# Mutating a minibinder against an Aeromonadaceae acyloxyacyl hydrolase

The target was an acyloxyacyl hydrolase from Aeromonadaceae. Its binding site combined a largely nonpolar face of β-strands, including Val97, Val99 and Phe120, with loops bearing Trp47, Arg149 and Asp152.

Target sequence: MNKTLLLLFALAAAPAQADWSLVVGAGGGDGADRLSLGAEWQQPAPWFESDSGQFDYGLWFDSSYWELGDDELVQLSLVPTLYYATHADGLRPFAFVGVGPAWISQTRLEQRRFSTQFQFSSRVGVGVALARHSLALEGGHLSNAGIARPNDGLTSWGVSYRYNF

The starting design was a 71-residue minibinder that met this site with two helices.

Starting binder: NSPEEKIKEFGKKVLEGFLKIFIKDAKEDIKELKEAKKNGDSKKKIKKIEKQIEGDAFQIAVALIMYLALN

The two are predicted to dock like this:
Amino acid sequence: MNKTLLLLFALAAAPAQADWSLVVGAGGGDGADRLSLGAEWQQPAPWFESDSGQFDYGLWFDSSYWELGDDELVQLSLVPTLYYATHADGLRPFAFVGVGPAWISQTRLEQRRFSTQFQFSSRVGVGVALARHSLALEGGHLSNAGIARPNDGLTSWGVSYRYNF
Amino acid sequence: NSPEEKIKEFGKKVLEGFLKIFIKDAKEDIKELKEAKKNGDSKKKIKKIEKQIEGDAFQIAVALIMYLALN
């Protein structure tokens, strides 16, 4: 299963070399731990430019594995994301925000109740890029946005690495 | 009307929709907090609602930043 998912992911990333990234991440919050693997399609957002930086935007296709105590769930997300990166040679600072739909494999993680398999996934982060590599610190929030109660949600913090093809 | 402008306008509409949903959820959670305090509910319940409002603020802030950047 994991090798098949990685192969499908690599095949999806290969034909869009300059526009794709492979993303891996790890983190935790609210008692839970997270491992993530995803792909992101990006392109320039030229409607705003400054002398200091450039906006890009992307679609982040994410799969995350959550553990809390003896419980676990899988999250699949599609997250529109906006990036701002400085114009710098070598090491380039950047920041990002994103929010989009998510699906979770079950609606409970120990005593934490999500009530619906549909969720909104929100993310924010800052990082540095060097050549094809990016490393970021990020925060995230998972919530059904009041579709059903209880809506305990899940807030997390972590790190991510991108290889930008 | 370039393809890029069409994507930008669609993104604005999607984010406006998200903001309406998230703000409505925040208002409902704030109302729930006020009722819980009025009813003398436990500290544990009040703290749980307060964490929900913090999460509401997180997602509103993200959606708002994205919306403002597209204007």

All structures and binding effects described here were computed, and none was measured. Each candidate was made from the best design so far and compared with it. Headings give the mutations in the binder.

## Asparagine in place of Lys8, leucine in place of Lys51, tyrosine in place of Phe58

Originally, binder Lys8 lay against target Trp47, and Lys51 formed a salt bridge with target Asp30. Phe58 rested on the target's strands around Ser122, Val124 and His141. This candidate looked like a far worse binder in the prediction and was discarded.

Asn8 and Leu51 made no lasting contact, while Tyr58 kept most of the packing and hydrogen-bonded to the target's Gly139 backbone. The lost lysine contacts may have mattered, but the three effects could not be separated.

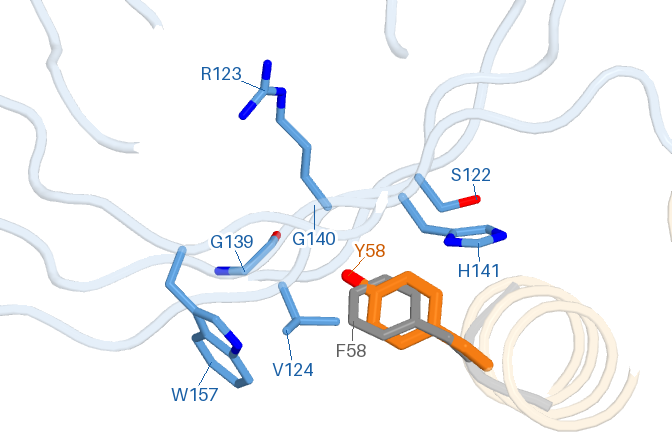
Tyrosine in place of Phe58 near target Ser122, Val124, Gly139 and His141, with the old side chain gray, the new one orange and target residues blue. Only one of the repeated predictions is pictured each time, with dashes for its possible hydrogen bonds; only those that persist from model to model count as bonds in the text.

## Histidine in place of Lys48

Lys48, on the binder's second helix, formed a salt bridge with target Asp152. According to the model, histidine likely had little effect on binding, and lysine stayed. His48 packed against the same aspartate and hydrogen-bonded to it, apparently an adequate substitute for the charge pair.

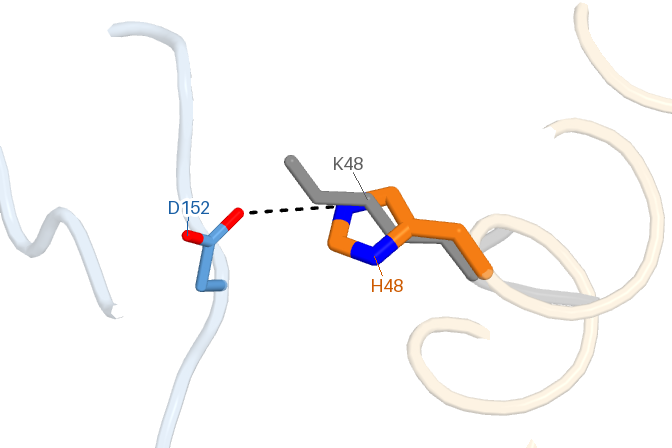
Histidine in place of Lys48, beside target Asp152.

## Glycine in place of Ala69

Ala69, near the end of the binder's second helix, only grazed target Leu82. Bearing glycine, the binder was predicted to bind about as strongly, and alanine was retained. Gly69 brushed target Trp47 and Leu82, suggesting that the missing methyl group had contributed little.

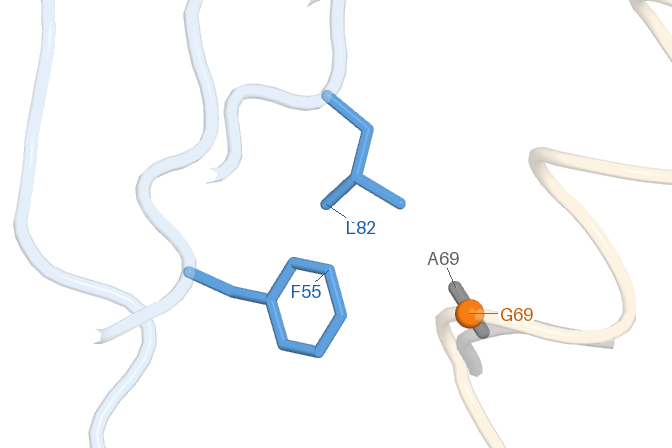
Glycine in place of Ala69, near target Phe55 and Leu82.

## Isoleucine in place of Phe18

Phe18, on the binder's first helix, packed against target Val99 and Phe120. Predicted affinity after the mutation was essentially unchanged, so phenylalanine stayed.

The smaller Ile18 scarcely reached either partner, and binder Val62 lost its packing on target Val97 and Val99. Binder Phe58 gained contact with target Trp157, which may have compensated.

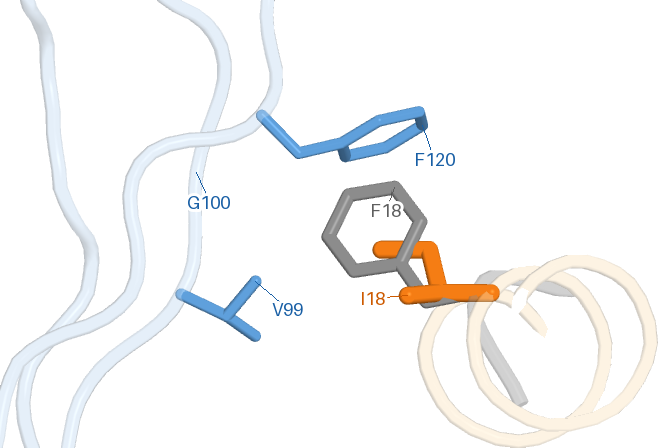
Isoleucine in place of Phe18, with target Val99, Gly100 and Phe120.

## Lysine in place of Glu4, tyrosine in place of Gln59, histidine in place of Ala63

All three original residues touched the target only lightly: Glu4 at its Pro46 and Trp47, Gln59 around its Ser122 and His141, and Ala63 at its Val99. Checked in silico, the combination looked like a large downgrade and was dropped.

The binder settled into a different pose. Lys4 met target Trp47, Tyr59 hydrogen-bonded to target Ser122 and the His141 backbone, and His63 packed on target Val97. The two new rings may have been too bulky for the original fit.

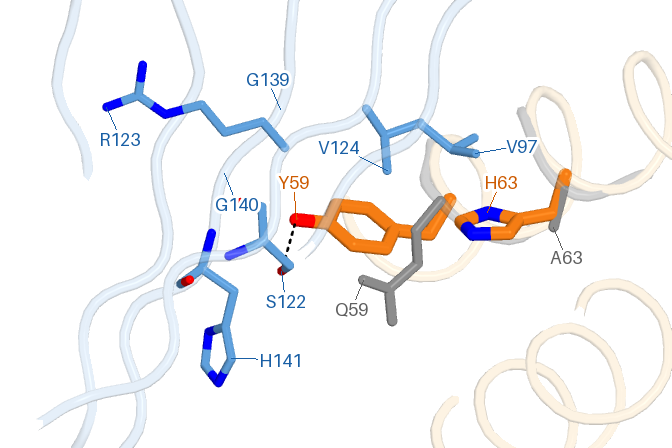
Tyrosine in place of Gln59 and histidine in place of Ala63 near target Val97, Ser122 and His141, with the old binder laid onto the new pose.

## Serine in place of Ile65

Binder Ile65 rested against target Val97. The serine variant looked neither better nor worse in the model and was not kept. Ser65 made only glancing contact with the valine, so this hydrophobic pairing was probably dispensable.

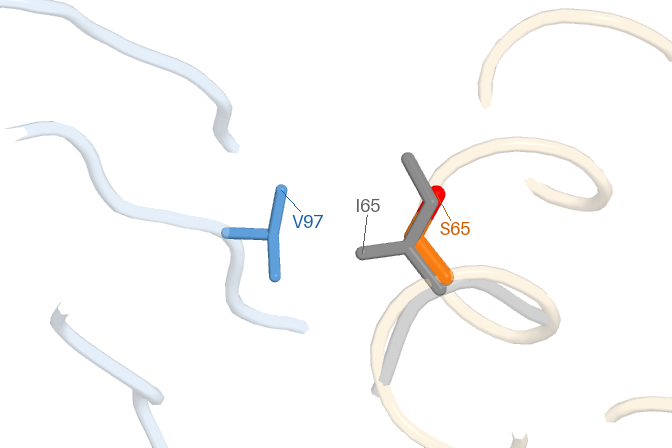
Serine in place of Ile65, beside target Val97.

## Histidine in place of Glu4, valine in place of Phe22, glutamate in place of Asp29

On the binder's first helix, Glu4 skimmed target Pro46 and Trp47, Phe22 packed on target Val99, Phe120 and Ala145, and Asp29 formed a salt bridge with target Arg149. By the model's account, these mutations likely diminished binding, and they were set aside.

His4 packed against the proline and tryptophan, but Val22 only brushed the alanine and Glu29 lost the salt bridge. Either loss could have outweighed the gain.

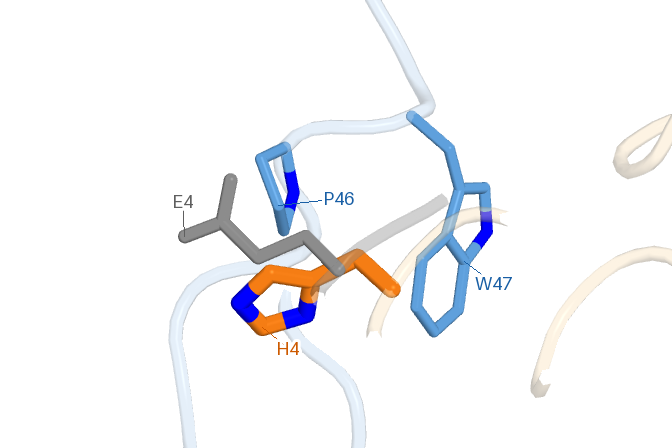
Histidine in place of Glu4, beside target Pro46 and Trp47.

## Glutamate in place of Asp29

The next candidate changed only binder Asp29, the salt-bridge partner of target Arg149. With glutamate, the binder was expected to bind less strongly, so aspartate remained.

Glu29 hardly touched the arginine despite keeping the negative charge. Its extra methylene probably put the carboxylate out of position, which may also account for the preceding result.

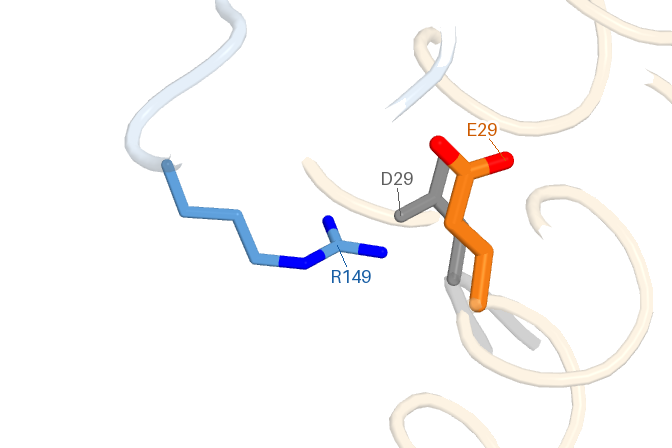
Glutamate in place of Asp29, near target Arg149.

## Methionine in place of Ile7

Ile7, early in the binder's first helix, lightly touched target Tyr57. Computed affinity with methionine turned out about the same, and isoleucine stayed. The longer Met7 packed against target Trp47 and Tyr57, yet the added contact brought no evident benefit.

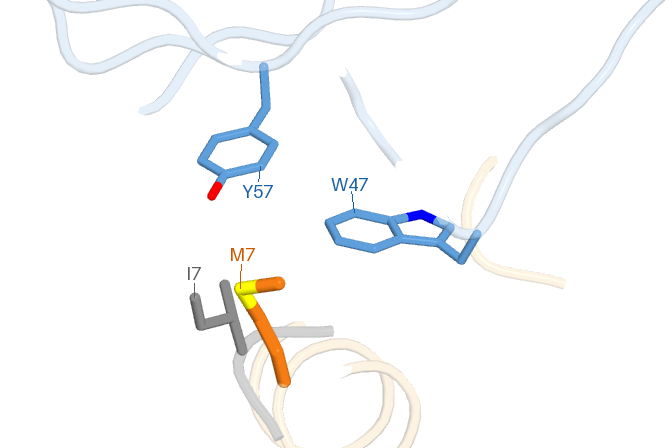
Methionine in place of Ile7, with target Trp47 and Tyr57.

## Glutamine in place of Asp25 and Met66, valine in place of Leu70

Binder Asp25 touched target Ala145 and formed a salt bridge with target Arg149. Met66 lay across the target's Pro80, Thr81, Val97 and Gly98, and Leu70 against its Trp47. Evaluated computationally, the candidate looked much weaker and was rejected.

Gln25 traded the salt bridge for hydrogen bonds to target Asn151 and the Gly146 backbone. Gln66 hydrogen-bonded to the strand backbone, and Val70 scarcely reached the tryptophan. Together, the new polar contacts apparently failed to repay the lost charge pair and hydrophobic packing.

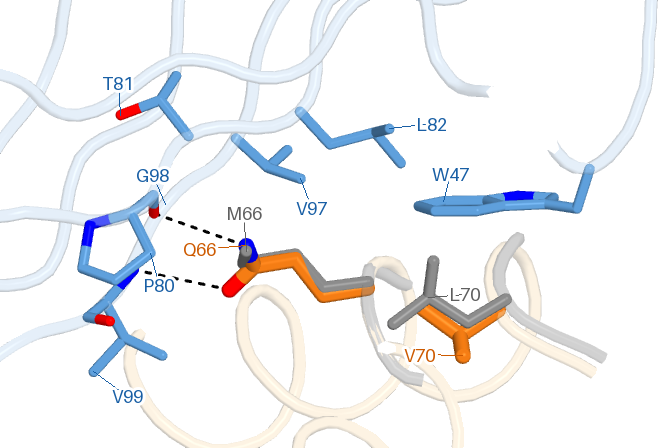
Glutamine in place of Met66 and valine in place of Leu70, with target Trp47, Pro80, Val97 and Val99.

## Leucine in place of Gln52 and Ala63, glycine in place of Ala69

Binder Gln52 hydrogen-bonded to the backbone of target Asn151, while Ala63 and Ala69 grazed target Val99 and Leu82, respectively. This variant was predicted to be a far poorer binder and was abandoned.

The model could not place it reliably on the target. Because Gly69 alone had been tolerated, suspicion fell on the leucines: Leu52 could not make the side-chain hydrogen bond, and Leu63 may have crowded the strands.

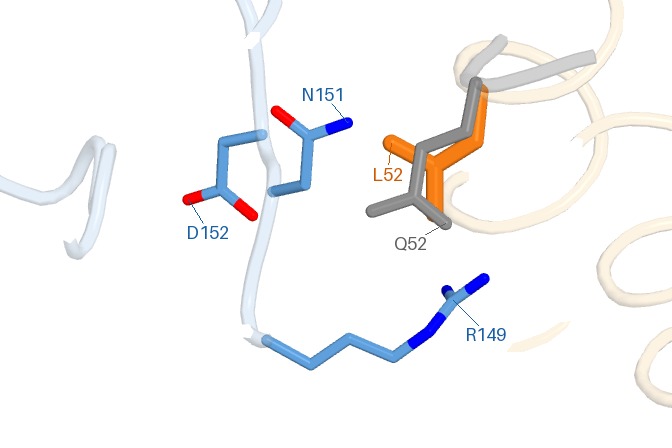
Leucine in place of Gln52, near target Arg149, Asn151 and Asp152.

## Phenylalanine in place of Ile21, glutamine in place of Asp25, histidine in place of Gln52

Binder Ile21 brushed target Phe120 and Ala145, Asp25 paired with target Arg149, and Gln52 bonded to the target's Asn151 backbone. The model suggested that these mutations greatly diminished binding, and none was kept.

Again no trustworthy pose emerged, so contacts could not explain the result. Altering both polar links to the same target loop was one plausible cause.

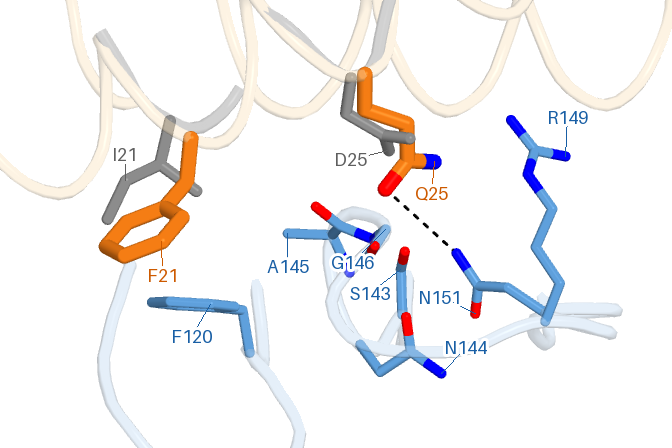
Glutamine in place of Asp25 and phenylalanine in place of Ile21, near target Phe120, Ala145 and Arg149.

## Tyrosine in place of Phe22

Binder Phe22 sat against target Val99, Phe120 and Ala145. Bearing tyrosine, the binder was predicted to bind far less strongly, so phenylalanine stayed.

Tyr22 kept the same partners, but binder Val62 lost its packing on target Val97 and Val99. That loss had been tolerated with Ile18, so the likelier cost was a hydroxyl group forced into nonpolar surroundings.

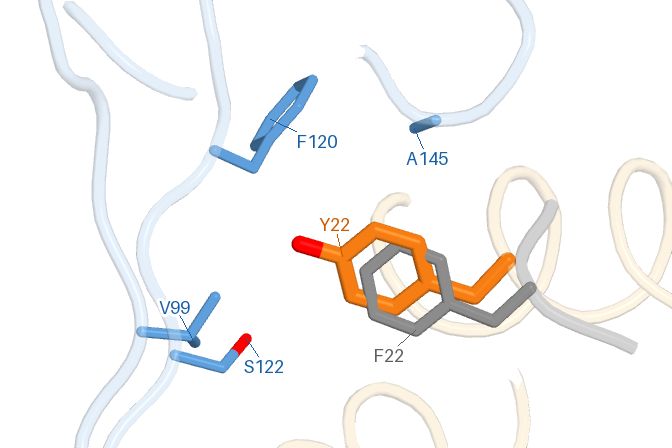
Tyrosine in place of Phe22, with target Val99, Phe120, Ser122 and Ala145.

## Arginine in place of Leu70

Leu70, at the end of the binder's second helix, packed against target Trp47. Modelled affinity with arginine came out lower, and leucine was retained. Although arginine can stack on aromatic rings, Arg70 found no stable contact, probably forfeiting useful hydrophobic packing.

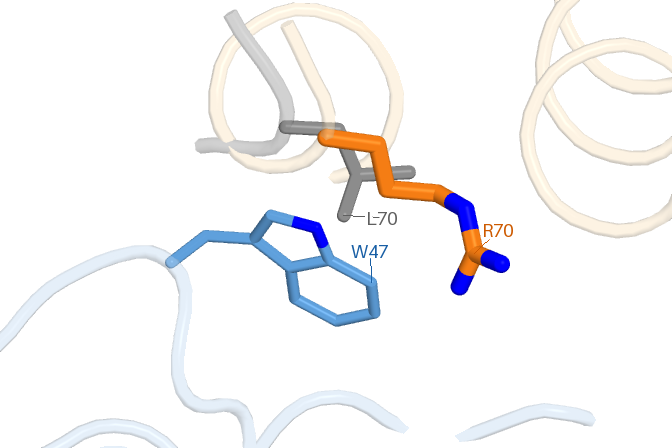
Arginine in place of Leu70, near target Trp47.

## Glutamine in place of Ile7

This candidate returned to binder Ile7 and its slight contact with target Tyr57. In silico, glutamine looked like an even trade and was not adopted. Gln7 packed on target Trp47 and hydrogen-bonded to Tyr57. As with methionine, extra contacts at this position seemed to matter little.

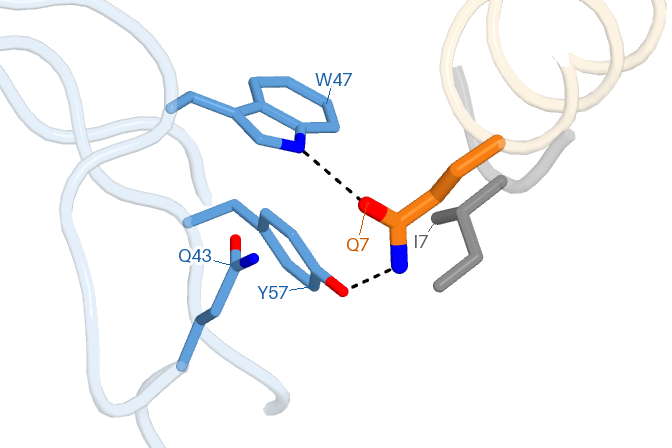
Glutamine in place of Ile7, with target Gln43, Trp47 and Tyr57.

## Isoleucine in place of Ala69

Binder Ala69 barely reached target Leu82. The isoleucine variant looked like a better binder in the prediction and became the best design so far.

Ile69 packed against target Phe55 and Leu82. Binder Met66 and Leu70 also gained contact with that leucine, although Val62 lost contact with target Val97. The larger side chain probably filled a hydrophobic space that both alanine and glycine had left open.

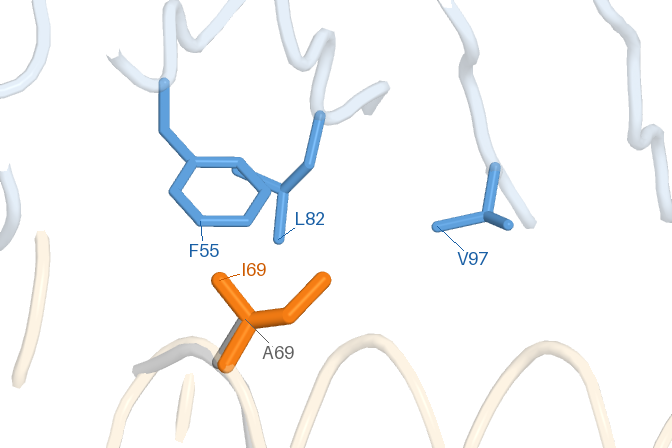
Isoleucine in place of Ala69, with target Phe55, Leu82 and Val97.

## Arginine in place of Lys8, asparagine in place of Asp29, aspartate in place of Gln59

In the binder carrying Ile69, Lys8 lay on target Trp47, Asp29 paired with target Arg149, and Gln59 skimmed the area around target Ser122 and His141. According to the model, these mutations likely enhanced binding, and all three were carried forward.

Arg8 kept the tryptophan contact. Asn29 hydrogen-bonded to the arginine, suggesting that length mattered more than charge here. Asp59 hydrogen-bonded to target Ser122 and His141, while binder Ile21 gained packing on target Phe120 and the Gly55 backbone bonded to target His141. A short polar residue at 59 may have allowed a closer fit, but no mutation could be credited alone.

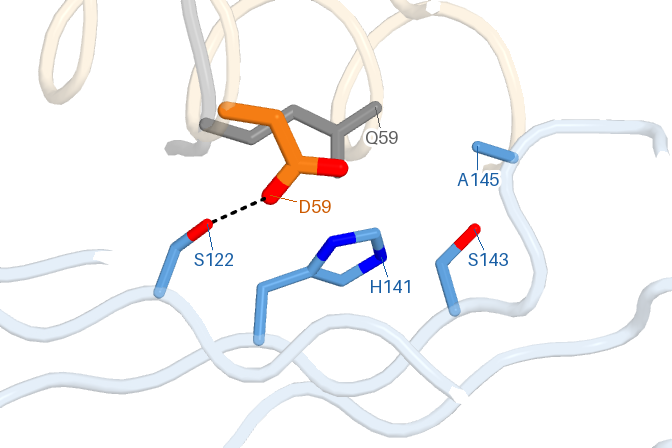
Aspartate in place of Gln59, with target Ser122, His141, Ser143 and Ala145.

## The resulting design

The best design overall carried Arg8, Asn29, Asp59 and Ile69. It was predicted to bind better than the starting design, with a confidently modelled interface.

Final binder: NSPEEKIREFGKKVLEGFLKIFIKDAKENIKELKEAKKNGDSKKKIKKIEKQIEGDAFDIAVALIMYLILN

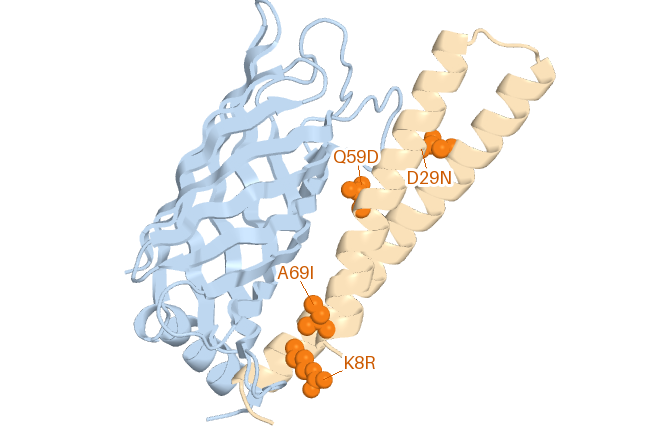
The final complex, with the target pale blue, the binder pale orange and the side chains that differ from the start as orange spheres.

## What this target wants from a binder

The predictions favored nonpolar packing on the target's strands and Trp47. The clearest single-mutation evidence supported phenylalanine at binder position 22, isoleucine at 69 and leucine at 70. Binder Phe58 and Met66 also lay across the strands, but were changed only in combinations. Positions 7, 18, 48 and 65 tolerated the replacements tried.

For polar contacts, the predictions favored aspartate or asparagine at binder position 29, facing target Arg149 alongside binder Asp25, Glu28 and Glu32. With less certainty, they favored keeping Asp25 and Gln52, aspartate at 59 for target Ser122 and His141, and a long basic side chain at 8 for target Trp47.

They disfavored tyrosine at binder position 22, glutamate at 29 and arginine at 70, and possibly bulky residues at 59 and 63. Additional contacts alone did not guarantee better predicted binding.